# Designing a minibinder against a Serratia H-NS protein

The target is an H-NS histone family protein from Serratia.

Target sequence: MDLQSVKTHLESLTVSDAKRFISDLETFVVELEERGKKEAALAIKKRAEEAGLTVDELFKFLGGIGAMKLKKEGGKRTSTTFDFLYKGKQYIFNRSGRESAEVAEICKLLNLEDKKALVSLLSSNKHKELGITDLEITTN

Starting binder sequence: SNYYYYFAENEFENALKILPKEKDLKKKIALSEIAIIIISFLLRMGRRESPDEELDEAFQDLIEELEDLRDYYREKYAAQQ

Predicted starting complex, target first:
């Protein structure tokens, strides 16, 4: 539904009815927000219970005071590292940053357009068909 | 300013600190899934308060990184079964 459709509907109403329609929409938006919050909470609870996460483990994950930093202090965010073997040679690189000569080499050998294509291939588990072995993806 | 983006950034940084320390793959899968849920919710709320296309794109990249980690942990867990 687009804005023009809403305007057309409002034009079909009296001013009083239009004001009521807007009020009802505002109420519904508040309900959607609360419903979304409840749905997220239930999904979190379900996954925590299925994995056997303790309340303490979950609270640590939801951001303690010690994890709180000045906004700009943690401005860059990439710490994921890919480590694998191809034809007996080890390749190690970070998801972020410039495409190194080593990454450019493996992209060329695998006929991949760029580093982003390589990361996508490694993350989607399609790497085994190309002879990549011993893939490890780690953070920090 | 828009506090939802700030909270999403903080939650992502916290996830990157905790996930490497967790040794249980089943817990790693759940924690990465939970991070995605929280950050997606915070991003949706931030868009509602004050849309910002550059921040939205940046946070979609963060969600994608968490999804990659989740998928990697799922693959490792499946291989052990």
């Amino acid at each position: 539904m687009d804005l023009q459709s809403v305007k057309t509907h409002l034009e079909s109403l009296t001013v009083s009815d239009a004001k009521r329609f807007i009020s009802d929409l505002e109420t519904f938006v508040v309900e959607l927000e609360e419903r979304g919050k409840k749905e997220a909470a239930l999904a979190i609870k379900k996954r925590a219970e299925e994995a056997g996460l303790t309340v303490d483990e979950l609270f640590k994950f939801l951001g303690g005071i010690g994890a709180m930093k000045l906004k700009k202090e943690g401005g860059k965010r990439t710490s994921t590292t890919f480590d694998f073997l191809y034809k007996g040679k080890q390749y190690i690189f970070n998801r972020s940053g410039r495409e190194s000569a080593e990454v450019a080499e493996i992209c060329k050998l695998l006929n991949l357009e760029d580093k982003k294509a390589l990361v996508s291939l490694l993350s989607s588990n399609k790497h085994k068909e190309l002879g990549i072995t011993d893939l490890e993806i780690t953070t920090n | 300013s828009n506090y939802y983006y700030y909270f999403a950034e903080n939650e992502f940084e916290n996830a990157l600190k905790i996930l490497p320390k967790e040794k249980d793959l089943k817990k790693k899968i759940a924690l990465s899934e939970i991070a995605i849920i929280i950050i997606s919710f915070l991003l949706r709320m931030g868009r509602r308060e004050s849309p910002d296309e550059e921040l939205d794109e940046a946070f979609q990249d963060l969600i994608e990184e968490l999804e990659d980690l989740r998928d990697y942990y799922r693959e490792k867990y499946a291989a052990q079964q």

Every structure and outcome here reflects a computer model's view of the interface, and none is a laboratory measurement.

## 1. E75→N

Does the binder mutation E75→N bring about stronger predicted binding than that of the starting design? Yes, stronger binding is predicted.

The starting design cannot be placed reliably on the target, so E75 has no contacts to compare. N75, in helix 3, hydrogen-bonds to the backbone of target S123 and rests against target N125. A short, neutral amide plausibly suits this polar spot better than a longer, charged carboxylate. This candidate becomes the parent sequence, the best design so far, on which further mutations are made.

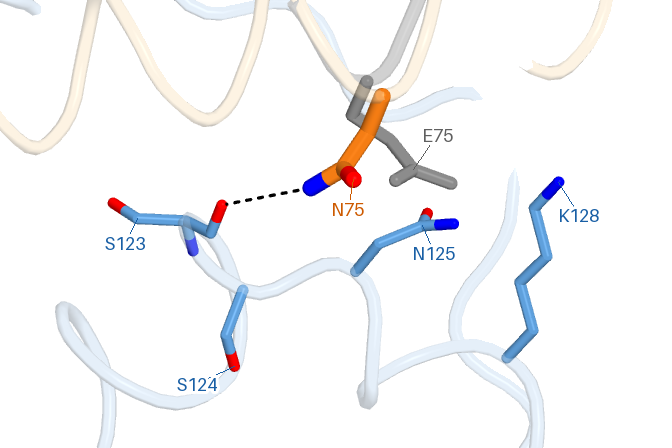
E75→N beside target S123, S124, N125 and K128, with the old side chain in gray, the new one in orange and target residues in blue. Only one of the repeated predictions is pictured each time, with dashes for its possible hydrogen bonds; only those that persist from model to model count as bonds in the text.

## 2. I18→A

Is I18→A likely to be harmful to binding? Yes, it is likely harmful.

Binder I18, in helix 1, lies against target K60 and F61. With alanine, the model finds no dependable binding arrangement, probably because a methyl group cannot cover the aromatic ring and the lysine's hydrocarbon stem. I18 stays.

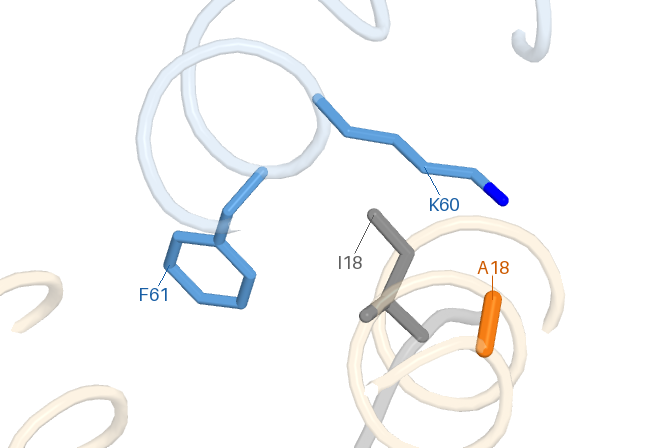
I18→A, overlaid on the parent's pose, with target K60 and F61.

## 3. Y4→H and I37→A

Consider Y4→H together with I37→A. Does the pair raise, lower or preserve predicted binding? It lowers it.

Binder Y4, in helix 1, has no consistent target contact, whereas I37, in helix 2, nestles among target A40, A43, I44 and R47. The candidate's placement becomes uncertain. Lost hydrophobic bulk at position 37 is the likelier cause, but neither mutation is tested alone. Both are discarded.

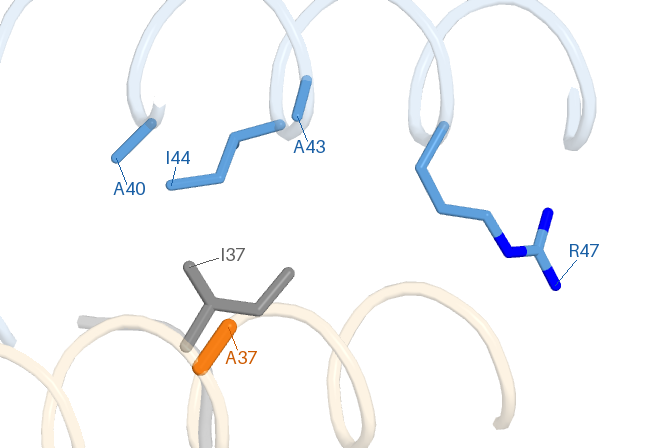
I37→A with target A40, A43, I44 and R47.

## 4. E65→A

Is the E65→A candidate predicted to bind better than the parent sequence, worse, or the same? Worse.

Binder E65, in helix 3, forms a salt bridge with target R77, hydrogen-bonds to target S79 and T80, including the T80 backbone, and touches T80 and R95. Alanine offers neither charge nor side-chain hydrogen bonds, which may explain why the complex no longer has a well-defined arrangement. E65 is kept.

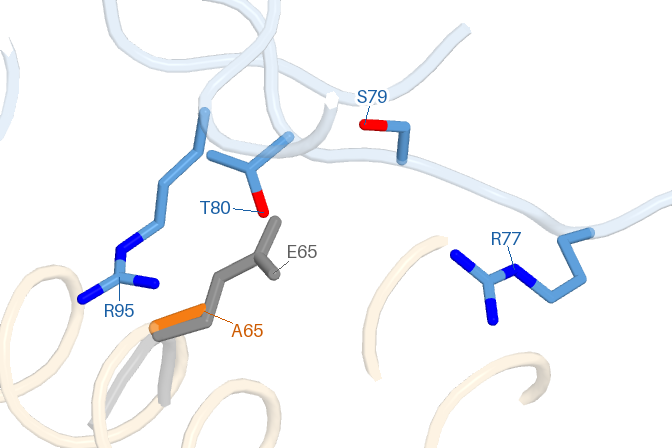
E65→A with target R77, S79, T80 and R95.

## 5. E64→G

Does E64→G bring about stronger predicted binding than the parent's? No; it roughly matches the parent.

Binder E64, in helix 3, only grazes target R95 and K116, and glycine still grazes R95. Elsewhere, binder D61 gains a salt bridge with target R77, while binder E65 trades its packing against target T80 for packing against S79. Unlike its neighbor, E64 seems to contribute little here. The parent is unchanged.

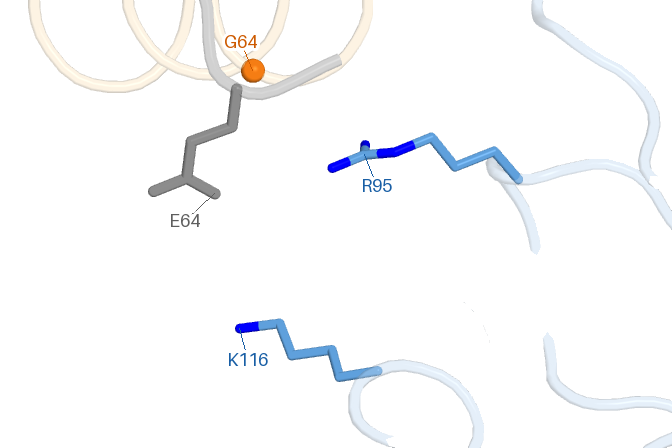
E64→G with target R95 and K116.

## 6. A30→S

Is A30→S likely to harm binding? Yes, harm is predicted.

Binder A30, in helix 2, makes only light contact with target R47, A51 and L53, yet serine leaves the binder without a reliable placement. Such faint contacts do not fully explain the result. A hydroxyl may be unwelcome in these largely nonpolar surroundings, and serine also favors helices less than alanine does. A30 remains.

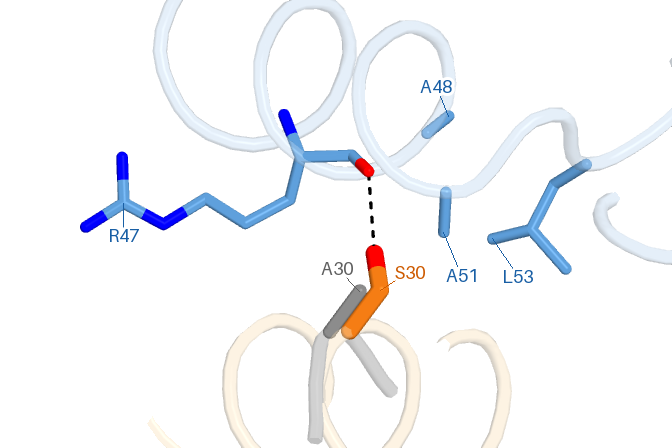
A30→S with target R47, A48, A51 and L53.

## 7. E65→H

Consider E65→H. Is it expected to raise, lower or preserve binding? To lower it.

Histidine can hydrogen-bond, but its rigid, mostly neutral ring cannot reproduce the salt bridge from binder E65 to target R77, and may be poorly shaped to reach target S79 and T80. The model again cannot settle on a complex. Taken with the alanine result, this suggests that the site needs glutamate's charge and geometry. E65 stays.

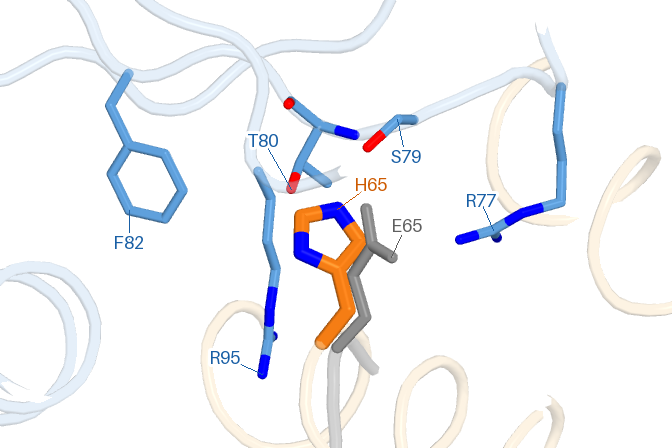
E65→H, overlaid on the parent's pose, with target R77, S79, T80, F82 and R95.

## 8. A15→G

Does the A15→G candidate come out better, worse or the same in predicted binding? Worse.

The methyl group of binder A15, in helix 1, sits against target F61. Glycine removes it and makes the backbone more flexible; either effect could explain why the binder's position is now uncertain. The mutation is dropped.

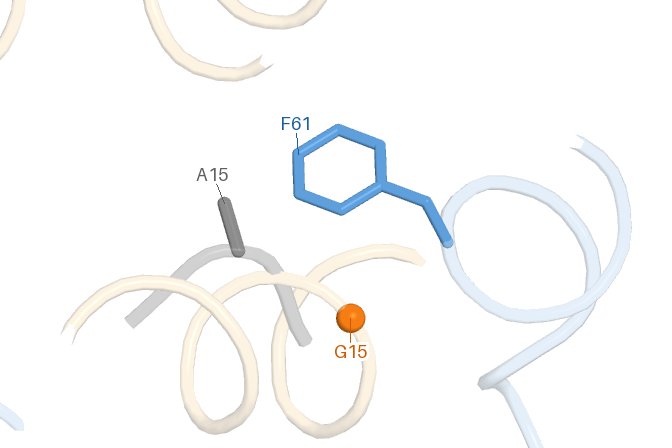
A15→G, overlaid on the parent's pose, with target F61.

## 9. L31→F

Does L31→F strengthen predicted binding relative to the parent sequence? No, binding is predicted to weaken.

Binder L31, in helix 2, fits against target L53 and F61. Phenylalanine is also hydrophobic, but the candidate has no trustworthy docked structure. Its larger, flat ring probably fits badly in a space that suits leucine. L31 is retained.

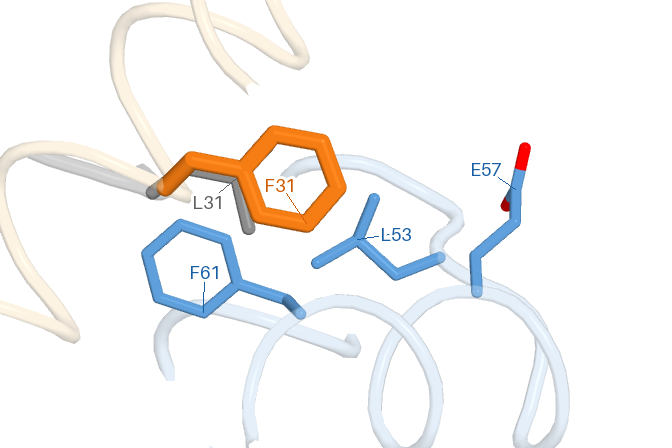
L31→F with target L53, E57 and F61.

## 10. R48→H

Is R48→H likely to be harmful to binding? No, it is likely neutral.

Binder R48, in helix 2, just brushes target V29 and E33, and histidine brushes only V29. Elsewhere, binder E65 gains a salt bridge with target R95. Position 48 appears peripheral enough to tolerate the swap, but the parent keeps its arginine.

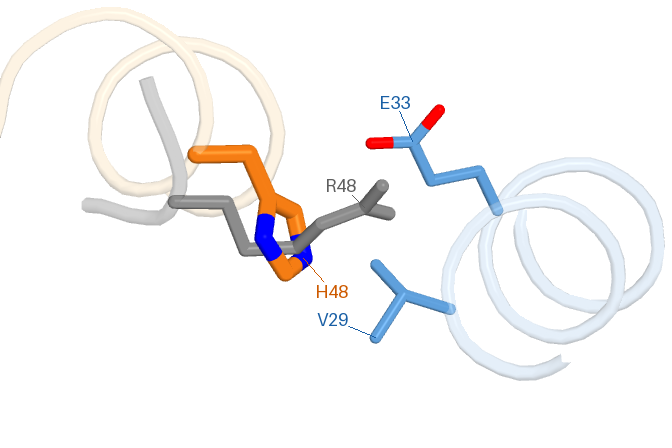
R48→H with target V29 and E33.

## 11. L69→D

Consider L69→D. Does it raise, lower or preserve modelled binding? It lowers it.

Binder L69, in helix 3, leans on target T80 and I137. With aspartate, no convincing arrangement emerges. The shorter side chain likely gives up hydrophobic contact and puts a charge beside isoleucine, where shedding water is costly. L69 stays.

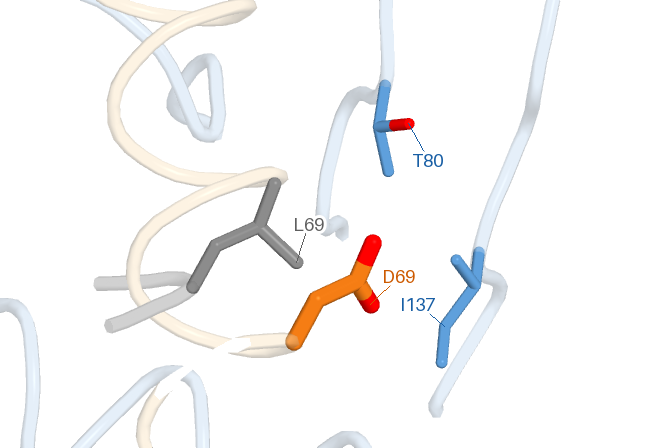
L69→D with target T80 and I137.

## 12. I34→F

Is the I34→F candidate expected to bind better than the parent, worse, or the same? Far worse.

Binder I34, in helix 2, is surrounded by target I44, R47, A48, L58 and F61. Phenylalanine leaves the model unable to dock the binder with confidence. The pocket is probably too snug for a ring, so, as at position 31, shape seems to matter along with hydrophobicity. I34 is kept.

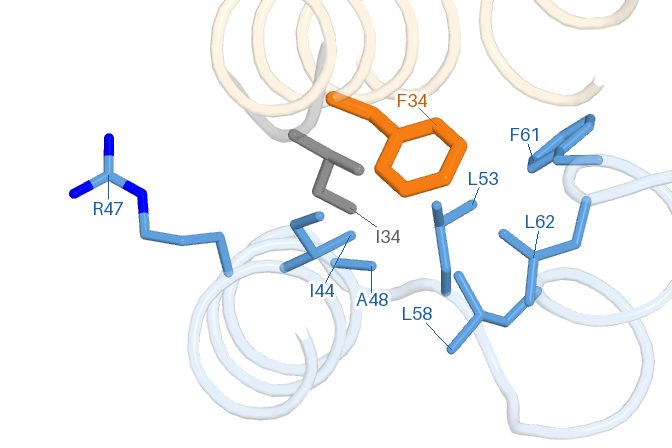
I34→F with target I44, R47, A48, L53, L58, F61 and L62.

## 13. P20→G and F41→Y

Do P20→G and F41→Y together bring about stronger predicted binding than the parent's? Yes, they do.

In helix 1, binder P20 rests against target T139, whereas G20 hydrogen-bonds to it through the backbone. Glycine has the backbone NH that proline lacks, and more freedom to adjust. In helix 2, binder F41 touches target G36 and K37, and Y41 reaches A40 as well.

Elsewhere, binder E65 and K76 gain salt bridges with target R95 and E136, respectively, and binder L69 meets target T139, while binder I34 loses contact with target L58. Either mutation or both could be responsible for the gain. Both enter the parent sequence.

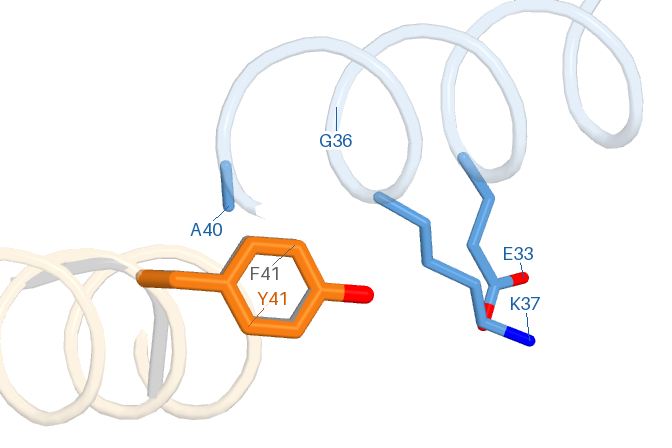
F41→Y with target E33, G36, K37 and A40.

## 14. D68→I

Is D68→I likely to hurt binding? No, the predicted effect is about neutral.

Binder D68, in helix 3, forms a salt bridge with target R95 and touches target S123. Isoleucine gives up the bridge but lies against target F82, R95, V119 and S123, and binder D61 and E64 now pair with R95. Meanwhile, binder L16 and K26 lose contact with target T139 and A51, respectively, and binder Y72 loses its hydrogen bond to the target I137 backbone. Gains and losses appear to cancel, and D68 remains.

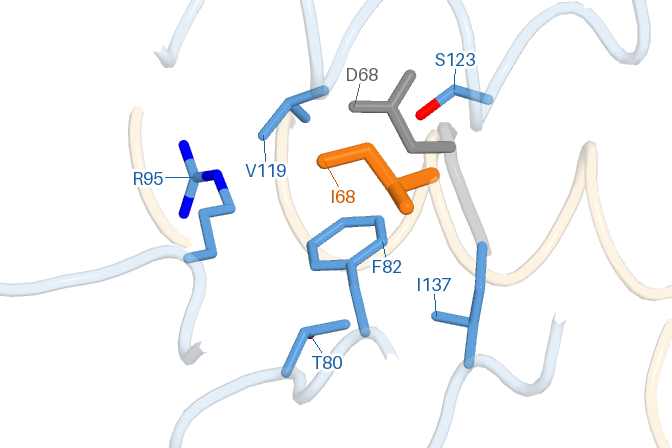
D68→I with target T80, F82, R95, V119, S123 and I137.

## 15. L16→K

Consider L16→K. Does it raise, lower or preserve predicted binding? It raises it greatly.

Binder L16, in helix 1, touches target T78, S79 and T139, and its backbone hydrogen-bonds to T139. Lysine keeps that bond and the packing against T78 and T139, and adds hydrogen bonds to target T78 and T80. Its hydrocarbon stem and polar tip seem well matched to threonines, which offer both methyl and hydroxyl groups.

Binder Y6 and E13 also gain hydrogen bonds to the backbones of target L70 and T78, respectively, and E13 meets target R77. Binder E65 loses its packing against target T80 and its bond to that residue's backbone. K16 joins the parent sequence.

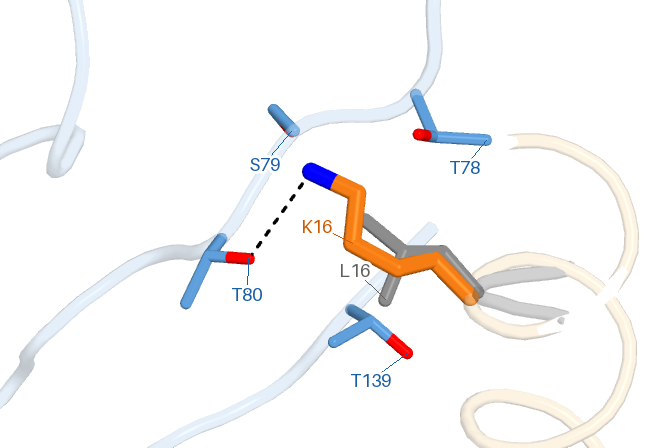
L16→K with target T78, S79, T80 and T139.

## 16. E11→F

Is the E11→F candidate predicted to bind better than the parent, worse, or the same? Better.

Binder E11, in helix 1, only skims target F61 and I65, whereas F11 sits against F61. An aromatic ring likely suits this nonpolar surface better than a carboxylate. The gain comes despite lost hydrogen bonds from binder Y6 and N14 to the backbones of target L70 and F61, and lost packing between binder K27 and target E57. F11 is carried forward.

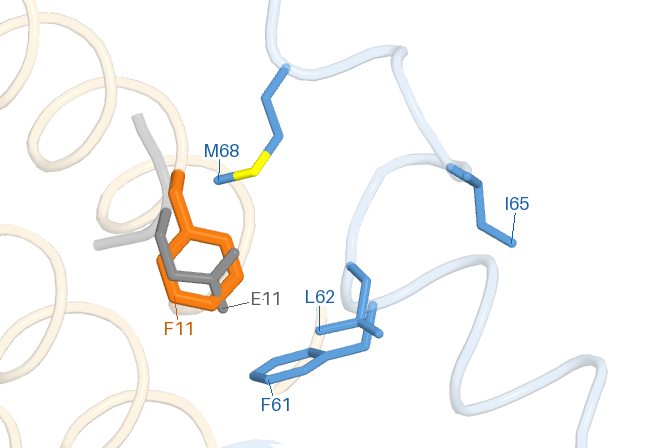
E11→F with target F61, L62, I65 and M68.

## The resulting design

The best design combines E11→F, L16→K, P20→G, F41→Y and E75→N. It is predicted to bind far better than the starting design, with a confidently modelled interface.

Final binder sequence: SNYYYYFAENFFENAKKILGKEKDLKKKIALSEIAIIIISYLLRMGRRESPDEELDEAFQDLIEELEDLRDYYRNKYAAQQ

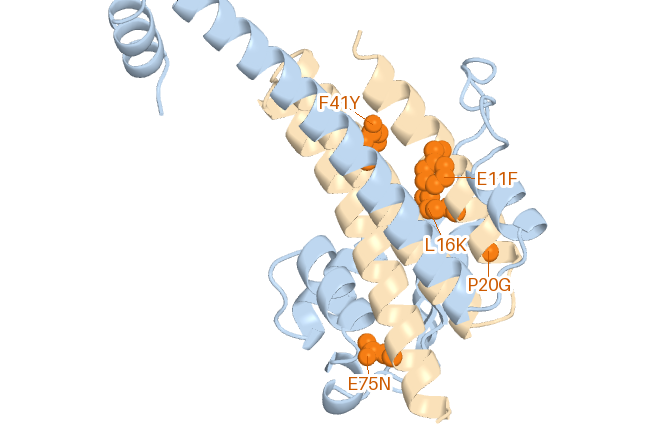
The whole final complex, with the target in pale blue, the binder in pale orange and side chains that differ from the start as orange spheres.

## What this target wants from a binder

The predictions favor a closely fitted nonpolar surface against the target's helices. Binder F11, A15, I18, L31 and I34 gather around target F61, while binder A30, I34 and I37 line target R47. An aromatic ring suits position 11, but positions 31 and 34 prefer their aliphatic side chains.

Along the target's strands and loops, the predictions favor well-placed polar groups: lysine at binder position 16 for target T78 and T80, glutamate at 65 for target T80 and R95, and asparagine at 75 beside target N125. Leucine at 69 supplies nonpolar contact among them. G20 and Y41 are supported only as a pair, and positions 48, 64 and 68 each tolerate the one substitution tried.

The predictions argue against rings at binder positions 31 and 34, smaller side chains at 15 and 18 (and possibly 37), serine at 30, aspartate at 69, and giving up the glutamate at 65.